# Designing a minibinder against a SnoaL-like polyketide cyclase

The target, a SnoaL-like polyketide cyclase from Halobacteria: MATEPQTAKAVVRRYTEEGYNEENPAVIEETVADDVVVHGLHGVDGSLHGSDAYLEWAGDLFRAMPDAEVETESLIAEGDMAAVHWTISGTQEGQLGELPATGESFTMRALAFFRIEDGEIVEKWYNPDELSMLQQLGLTD

The starting binder, 73 residues long: MSKIELALKLNGIMNDILIEAMESGEASLEKLLEAFNLDPEVFKKIYKEPLSEEEIKEFGKEAVEKFKEILKN

Predicted structure:
């Protein structure tokens, strides 16, 4: 299998499929830079800095939603940047930040942007449809 | 509708607009990111100001139109 690990699309695709969908933190560690900055993560005030903190957050996600799946609907790249439209689904089986374990399932769309340097994600902007998720989980008034 | 719930609804609408622009090919990735980064400042303004629900909805419409204009140009 031929891989282009330095292309922005290839990095994001591996990060998504092998990292998140296979729940493999080693792949996430390999695809994000040591000094990665991630914006928009649920349960994080402001931005998350560093691969160690990011891997801890991802581990919490895998434990809270072991059935989570990420479907790539479209993925574009220009230079060192990529943008992706995801459909994300899962069941809230464990607590994640302030989100209690409801046992309910959701499917939502998300938009994300990535900046890639030397084959690694150095910055990510994540914007899920949080209201849709919260409504499906029964966590809105 | 709470201010927080309204802000989240507006974020979803803006997200849909950005996704449509991305998938139609109308906007470059640079323009998509420029429009996306405008979004957090819009939310902060809506959330922080002592606005009525009707004023928040009208401000939200203006913000959506501003996103569309950025993506168009």
């Amino acid at each position: 299998m031929a891989t282009e690990p330095q292309t922005a699309k290839a990095v994001v695709r591996r990060y998504t499929e092998e990292g998140y969908n296979e729940e493999n933190p080693a792949v996430i560690e390999e695809t994000v830079a040591d000094d990665v900055v991630v914006h928009g993560l649920h349960g994080v005030d402001g931005s998350l800095h560093g691969s160690d903190a990011y891997l801890e957050w991802a581990g919490d996600l895998f434990r809270a939603m072991p059935d989570a799946e990420v479907e790539t609907e479209s993925l574009i790249a220009e230079g060192d940047m990529a943008a992706v439209h995801w459909t994300i689904s899962g069941t809230q089986e464990g607590q994640l930040g302030e989100l209690p374990a409801t046992g309910e399932s959701f499917t939502m769309r998300a938009l994300a942007f990535f900046r890639i340097e030397d084959g690694e994600i150095v910055e990510k902007w994540y914007n899920p449809d949080e209201l849709s998720m919260l409504q499906q989980l029964g966590l809105t008034d | 509708m709470s201010k927080i719930e309204l802000a989240l609804k507006l974020n979803g609408i803006m997200n849909d607009i950005l996704i449509e622009a991305m998938e139609s090919g109308e906007a470059s990735l640079e323009k998509l990111l420029e429009a996306f980064n405008l979004d957090p400042e819009v939310f902060k303004k809506i959330y922080k100001e002592p606005l009525s629900e009707e004023e928040i909805k009208e401000f939200g419409k203006e913000a959506v139109e501003k996103f569309k204009e950025i993506l168009k140009n």

Binder helices 1 and 2 lie across the target's strands, where nonpolar I76, L111, F113 and W125 sit alongside polar S74, H85, R109 and N127. Helix 1 also reaches a target helix at L131. All structures and outcomes here are computed predictions, and no binding has been measured.

## Trial 1

Problem: What happens when the binder takes E23M in helix 1 with L33A and F36Y in helix 2?

Solution: The combination is predicted to weaken binding greatly and is dropped. Originally, E23 hydrogen-bonds to target S74 and H85, while L33 and F36 rest against target F113 and W125. The altered binder cannot be placed reliably, so its contacts are unknown and no single change can be blamed.

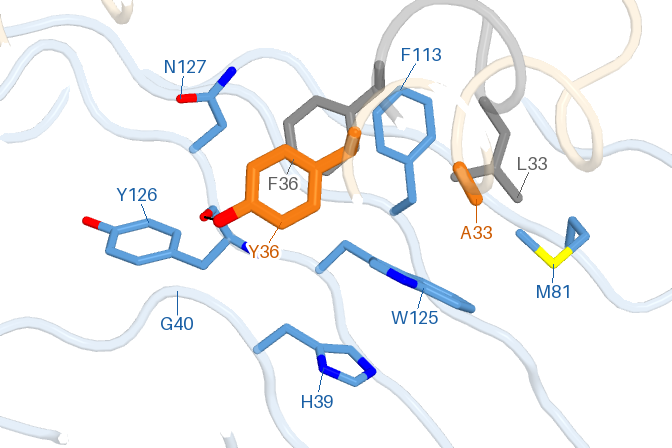
F36Y and L33A near target F113, W125 and N127, with old side chains gray, new ones orange and target residues blue. In every panel, a dashed line is a polar contact in that particular model; the text counts only contacts that most of the models share.

## Trial 2

Problem: What does P50R do in a binder loop?

Solution: Predicted binding is essentially unchanged. Neither proline nor arginine keeps in contact with the target, so the added charge probably has no partner there. P50 stays.

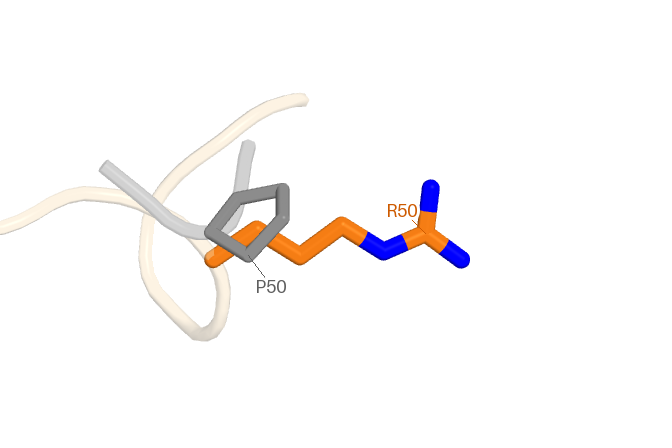
P50R, with no target residue near enough to draw.

## Trial 3

Problem: How does N15Y in helix 1 fare?

Solution: The calculation is indifferent, and N15 stays. Asparagine touches target L111 and hydrogen-bonds to the side chain and backbone of N127. Tyrosine does likewise, also reaching target R109 and A110 and bonding to the P128 and D129 backbone. Binder N11, however, trades its bond to target N127 for one to D129, and such rearrangements may offset the gains.

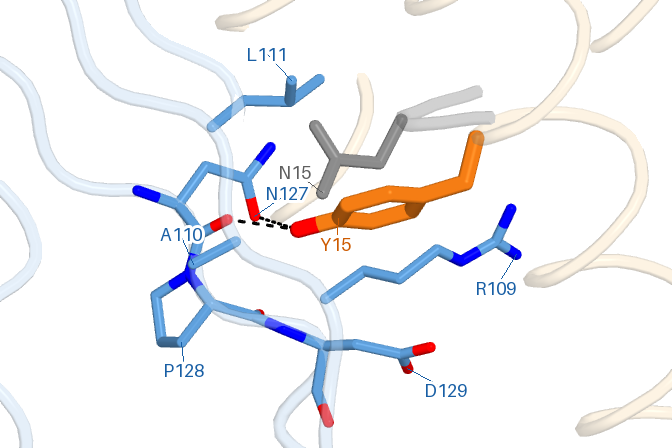
N15Y beside target R109, L111, N127 and D129.

## Trial 4

Problem: What follows from G12Q in helix 1?

Solution: It is predicted to strengthen binding and enters the working design. Glycine only grazes target D129, whereas glutamine lies against it and forms a hydrogen bond. The amide likely supplies a donor that this acidic loop residue can use. Binder E5 also gains a bond to the backbone of target D141.

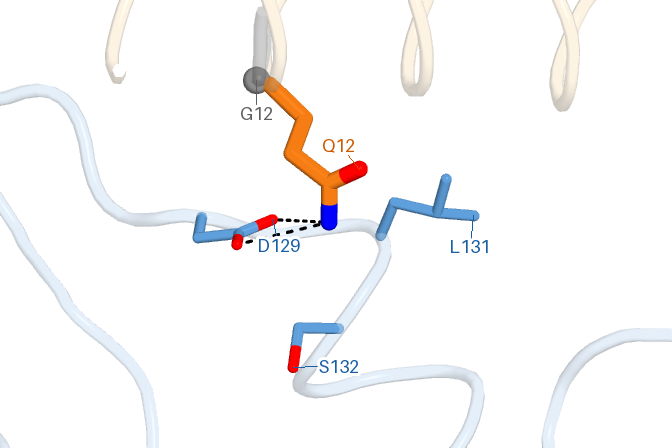
G12Q with target D129, L131 and S132.

## Trial 5

Problem: How does the calculation judge F36K in helix 2?

Solution: It is disfavored, so F36 remains. Phenylalanine contacts target F113, W125 and N127; lysine loses N127, and binder L29 parts from F113. A flexible, charged chain is probably a poor substitute for a ring on this aromatic surface.

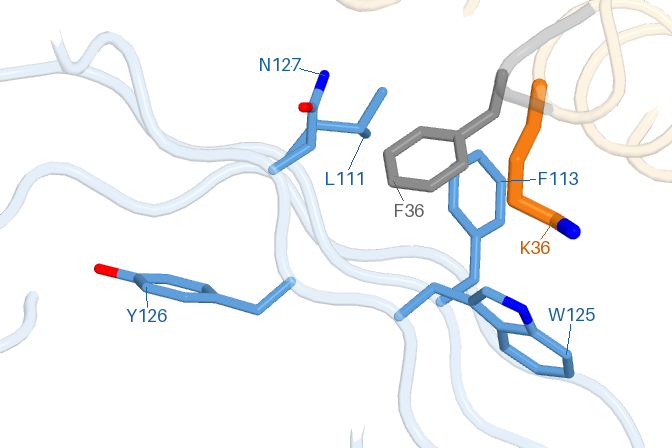
F36K facing target F113, W125 and N127.

## Trial 6

Problem: What about N37K, one position along?

Solution: This change is expected to help and is carried forward. Asparagine scarcely reaches target W125, while lysine settles against it. Its longer chain plausibly covers part of the indole ring, here without sacrificing an aromatic binder residue.

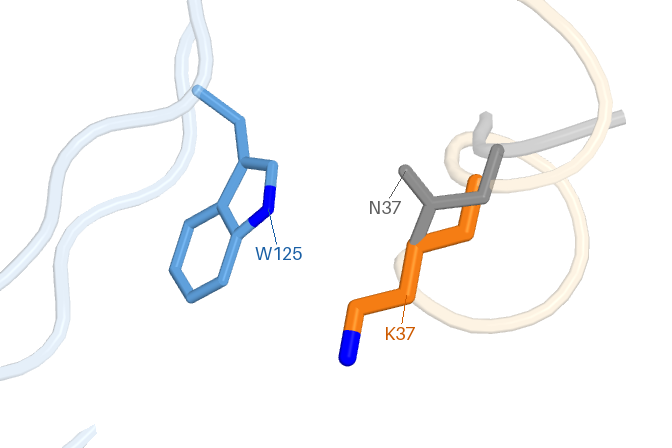
N37K next to target W125.

## Trial 7

Problem: What is the effect of M22I in helix 1?

Solution: Binding is predicted to weaken, and M22 is retained. Methionine nestles among target S74, I76, A83, V84 and H85. Isoleucine merely brushes this area, and binder E23 loses hold of S74. The shorter, branched side chain seems to lack the necessary reach.

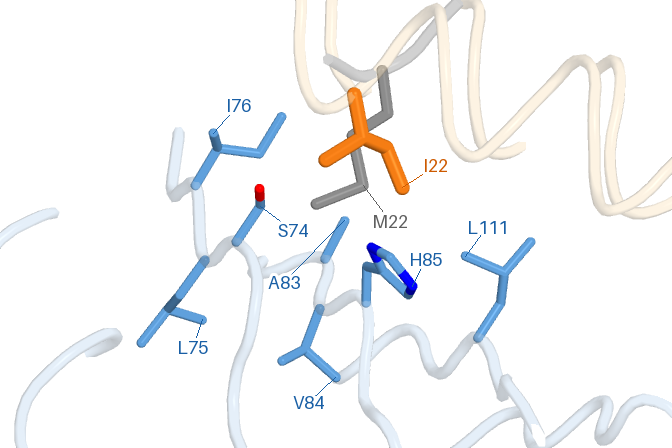
M22I among target S74, I76, A83, V84 and H85.

## Trial 8

Problem: How does the binder respond to L8F in helix 1?

Solution: The change is expected to hurt and is discarded. Phenylalanine keeps leucine's contacts with target E130 and L131 and adds L134. But binder K9 leaves L131, and binder E5 and N15 lose their bonds to the target backbone at D141 and N127, respectively. The bulkier ring may nudge the helix out of position.

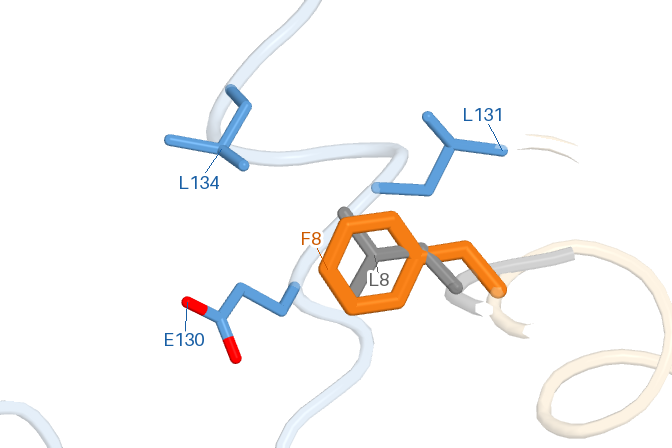
L8F alongside target E130, L131 and L134.

## Trial 9

Problem: What comes of K9I in the same helix?

Solution: The calculation disfavors it, leaving K9 in place. Both side chains touch target L131, so that contact does not explain the result. The cost may be indirect, since hydrogen bonds disappear between binder E5 and target D141, and between binder D39 and target N127.

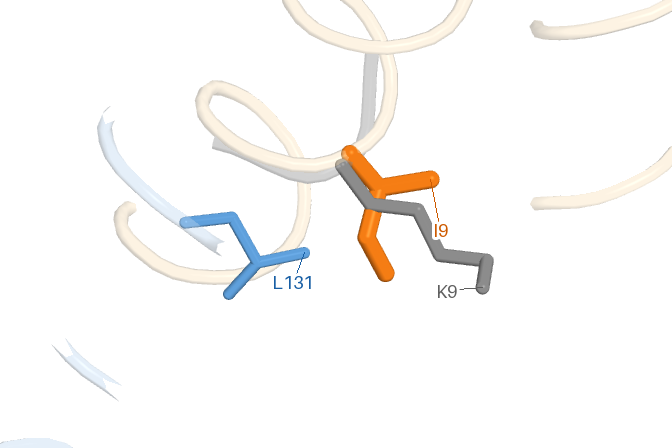
K9I beside target L131.

## Trial 10

Problem: How do E5R in helix 1 and L33N and K48R in helix 2 fare together?

Solution: They are predicted to weaken binding sharply, and none is kept. E5 bonds to the target's D141 backbone despite the nearby like charge, whereas arginine only skims that region. Replacing L33 with asparagine keeps target F113 but exchanges W125 for M81, putting a polar group on a greasy patch. K48 has no lasting target contact, and R48 forms a salt bridge with target D45. Losses at positions 5 and 33 could outweigh that bridge, but the effects are not separated.

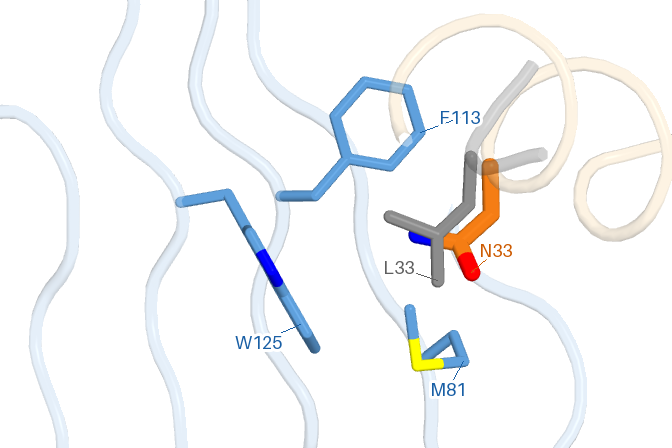
L33N with target M81, F113 and W125.

## Trial 11

Problem: What does L29I do in helix 2?

Solution: It is expected to make little difference and is not adopted. Both isomers fit against target I76, A77, E78, M81, A82, A83 and F113. The isoleucine backbone bonds to E78, while binder D39 loses its bond to target N127, perhaps an even trade.

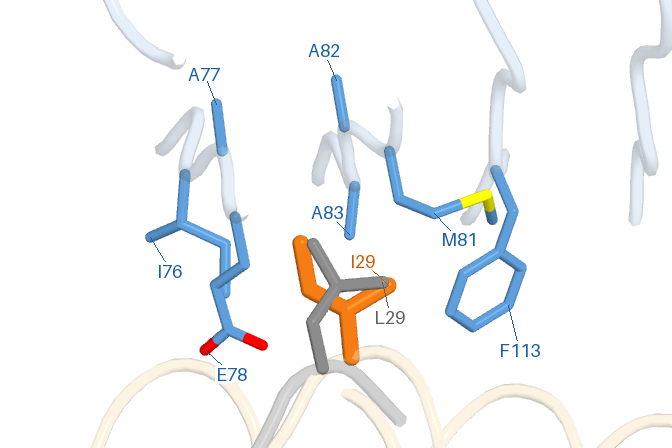
L29I amid target I76, E78, M81 and F113.

## Trial 12

Problem: What results from E23H in helix 1?

Solution: Weaker binding is predicted, so E23 stays. Glutamate hydrogen-bonds to target S74 and H85, while histidine engages only H85. Binder E5 also loses its bond to target D141. A carboxylate appears better suited to bridging the serine and histidine.

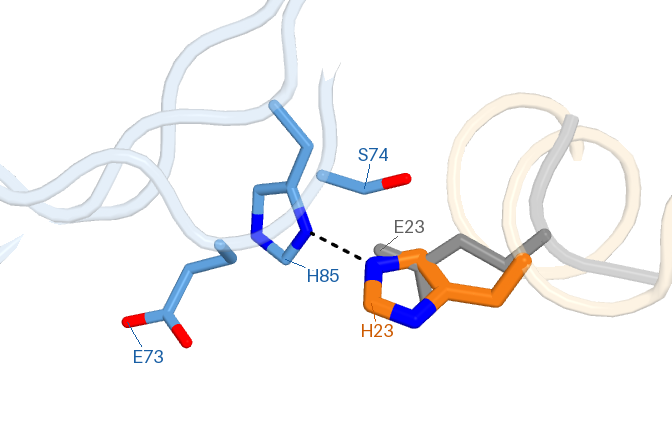
E23H near target E73, S74 and H85.

## Trial 13

Problem: Does I19M in helix 1 alter the prediction?

Solution: It is expected to hurt and is set aside. Methionine keeps isoleucine's contacts with target H85, R109 and L111 and adds A110, yet binder E23 separates from target S74. As in trial 7, a nonpolar swap may be disturbing a nearby polar contact.

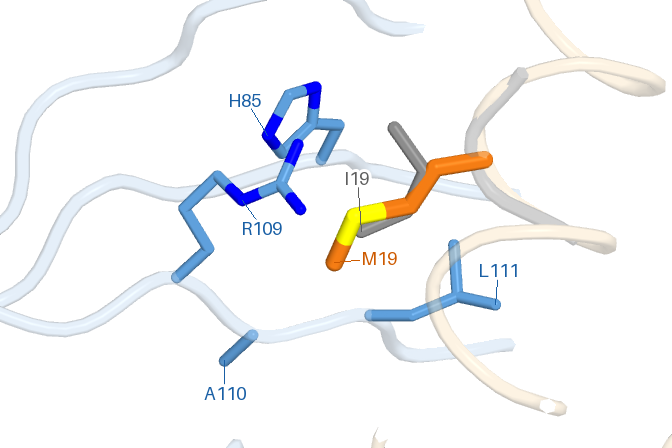
I19M facing target H85, R109, A110 and L111.

## Trial 14

Problem: What if L29I is combined with P50N in the loop and F59Y in helix 3?

Solution: The set is favored, and all three changes join the working design. I29 preserves leucine's packing and adds a bond from its backbone to target E78. Positions 50 and 59 have no persistent target contact before or after. Since L29I alone is neutral, the gain presumably involves the other changes or the combination, in a way the contacts do not reveal.

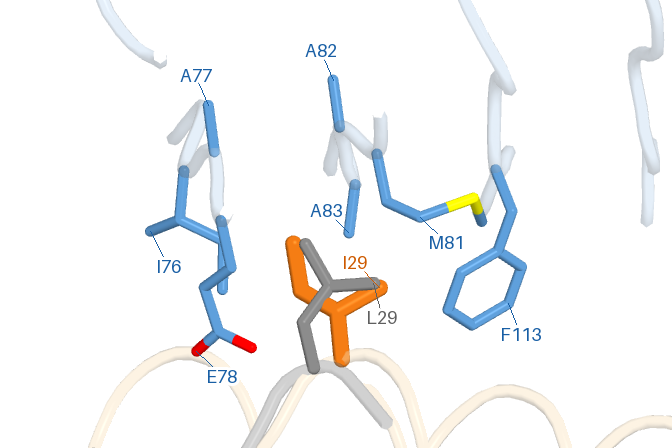
L29I with target I76, E78, M81 and F113.

## Trial 15

Problem: What is the outcome of F67L in helix 3?

Solution: It is predicted to strengthen binding and is kept. Neither residue makes stable contact with the target, so the interface offers no explanation. An adjustment in the binder's own packing is one possibility.

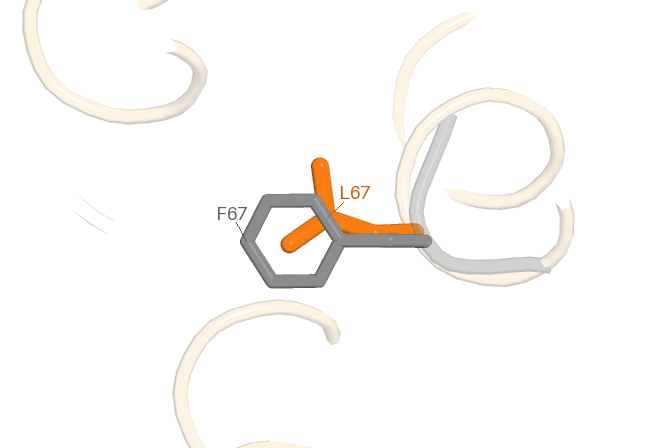
F67L, with no target residue within drawing range.

## Trial 16

Problem: What do K3Q and N15L in helix 1 do together with L51M in the loop?

Solution: Predicted binding stays about level, and the working design is unchanged. Positions 3 and 51 form no regular target contacts either way. At position 15, leucine gives up asparagine's hydrogen bonds to target N127 and leans on L111 and D129, so packing may compensate for the lost bonds.

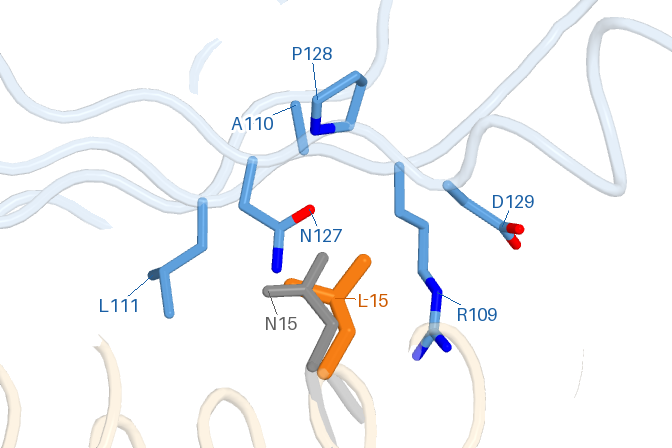
N15L near target L111, N127 and D129.

## The final design

The best design comes from trial 15 and carries G12Q, L29I, N37K, P50N, F59Y and F67L. The calculation strongly favors it over the start and models its interface with confidence.

Its sequence: MSKIELALKLNQIMNDILIEAMESGEASIEKLLEAFKLDPEVFKKIYKENLSEEEIKEYGKEAVEKLKEILKN

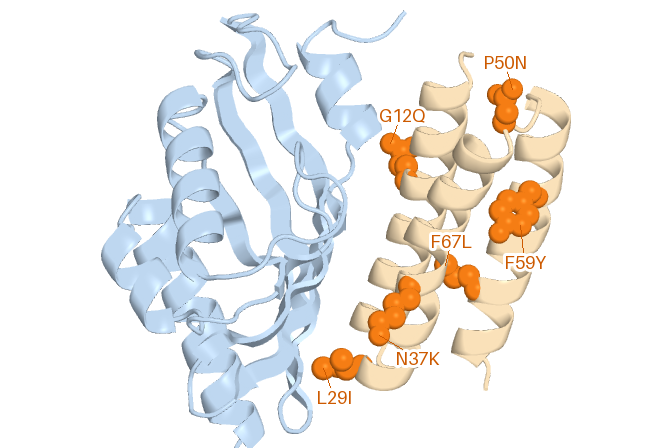
The final complex, with the target pale blue, the binder pale orange and side chains that differ from the start as orange spheres.

## What does this target want from a binder?

The predictions favor a well-fitted nonpolar face across the target's strands. On binder helix 1, this means branched I19 against target H85, R109 and L111, and long M22 reaching I76 and A83. On helix 2, position 29 accepts leucine or isoleucine, while L32, L33 and aromatic F36 cover the target's F113 and W125 patch, with K37 extending the contact on W125.

Around that face, the predictions favor polar partners: binder Q12 for target D129, E23 for target S74 and H85, and probably E5 for the target's D141 backbone. Binder D16 pairs with target R109, although no trial tests it. Position 15 appears tolerant of asparagine, tyrosine or leucine.

The changes to avoid, according to the calculation, are phenylalanine at binder position 8, isoleucine at 9 or 22, methionine at 19, histidine at 23 and lysine at 36. Small or polar residues at 33 are suspect, though tested only in combinations. Extra packing is often no advantage when neighboring hydrogen bonds are lost, and positions away from the interface, such as 67, can still improve predicted binding.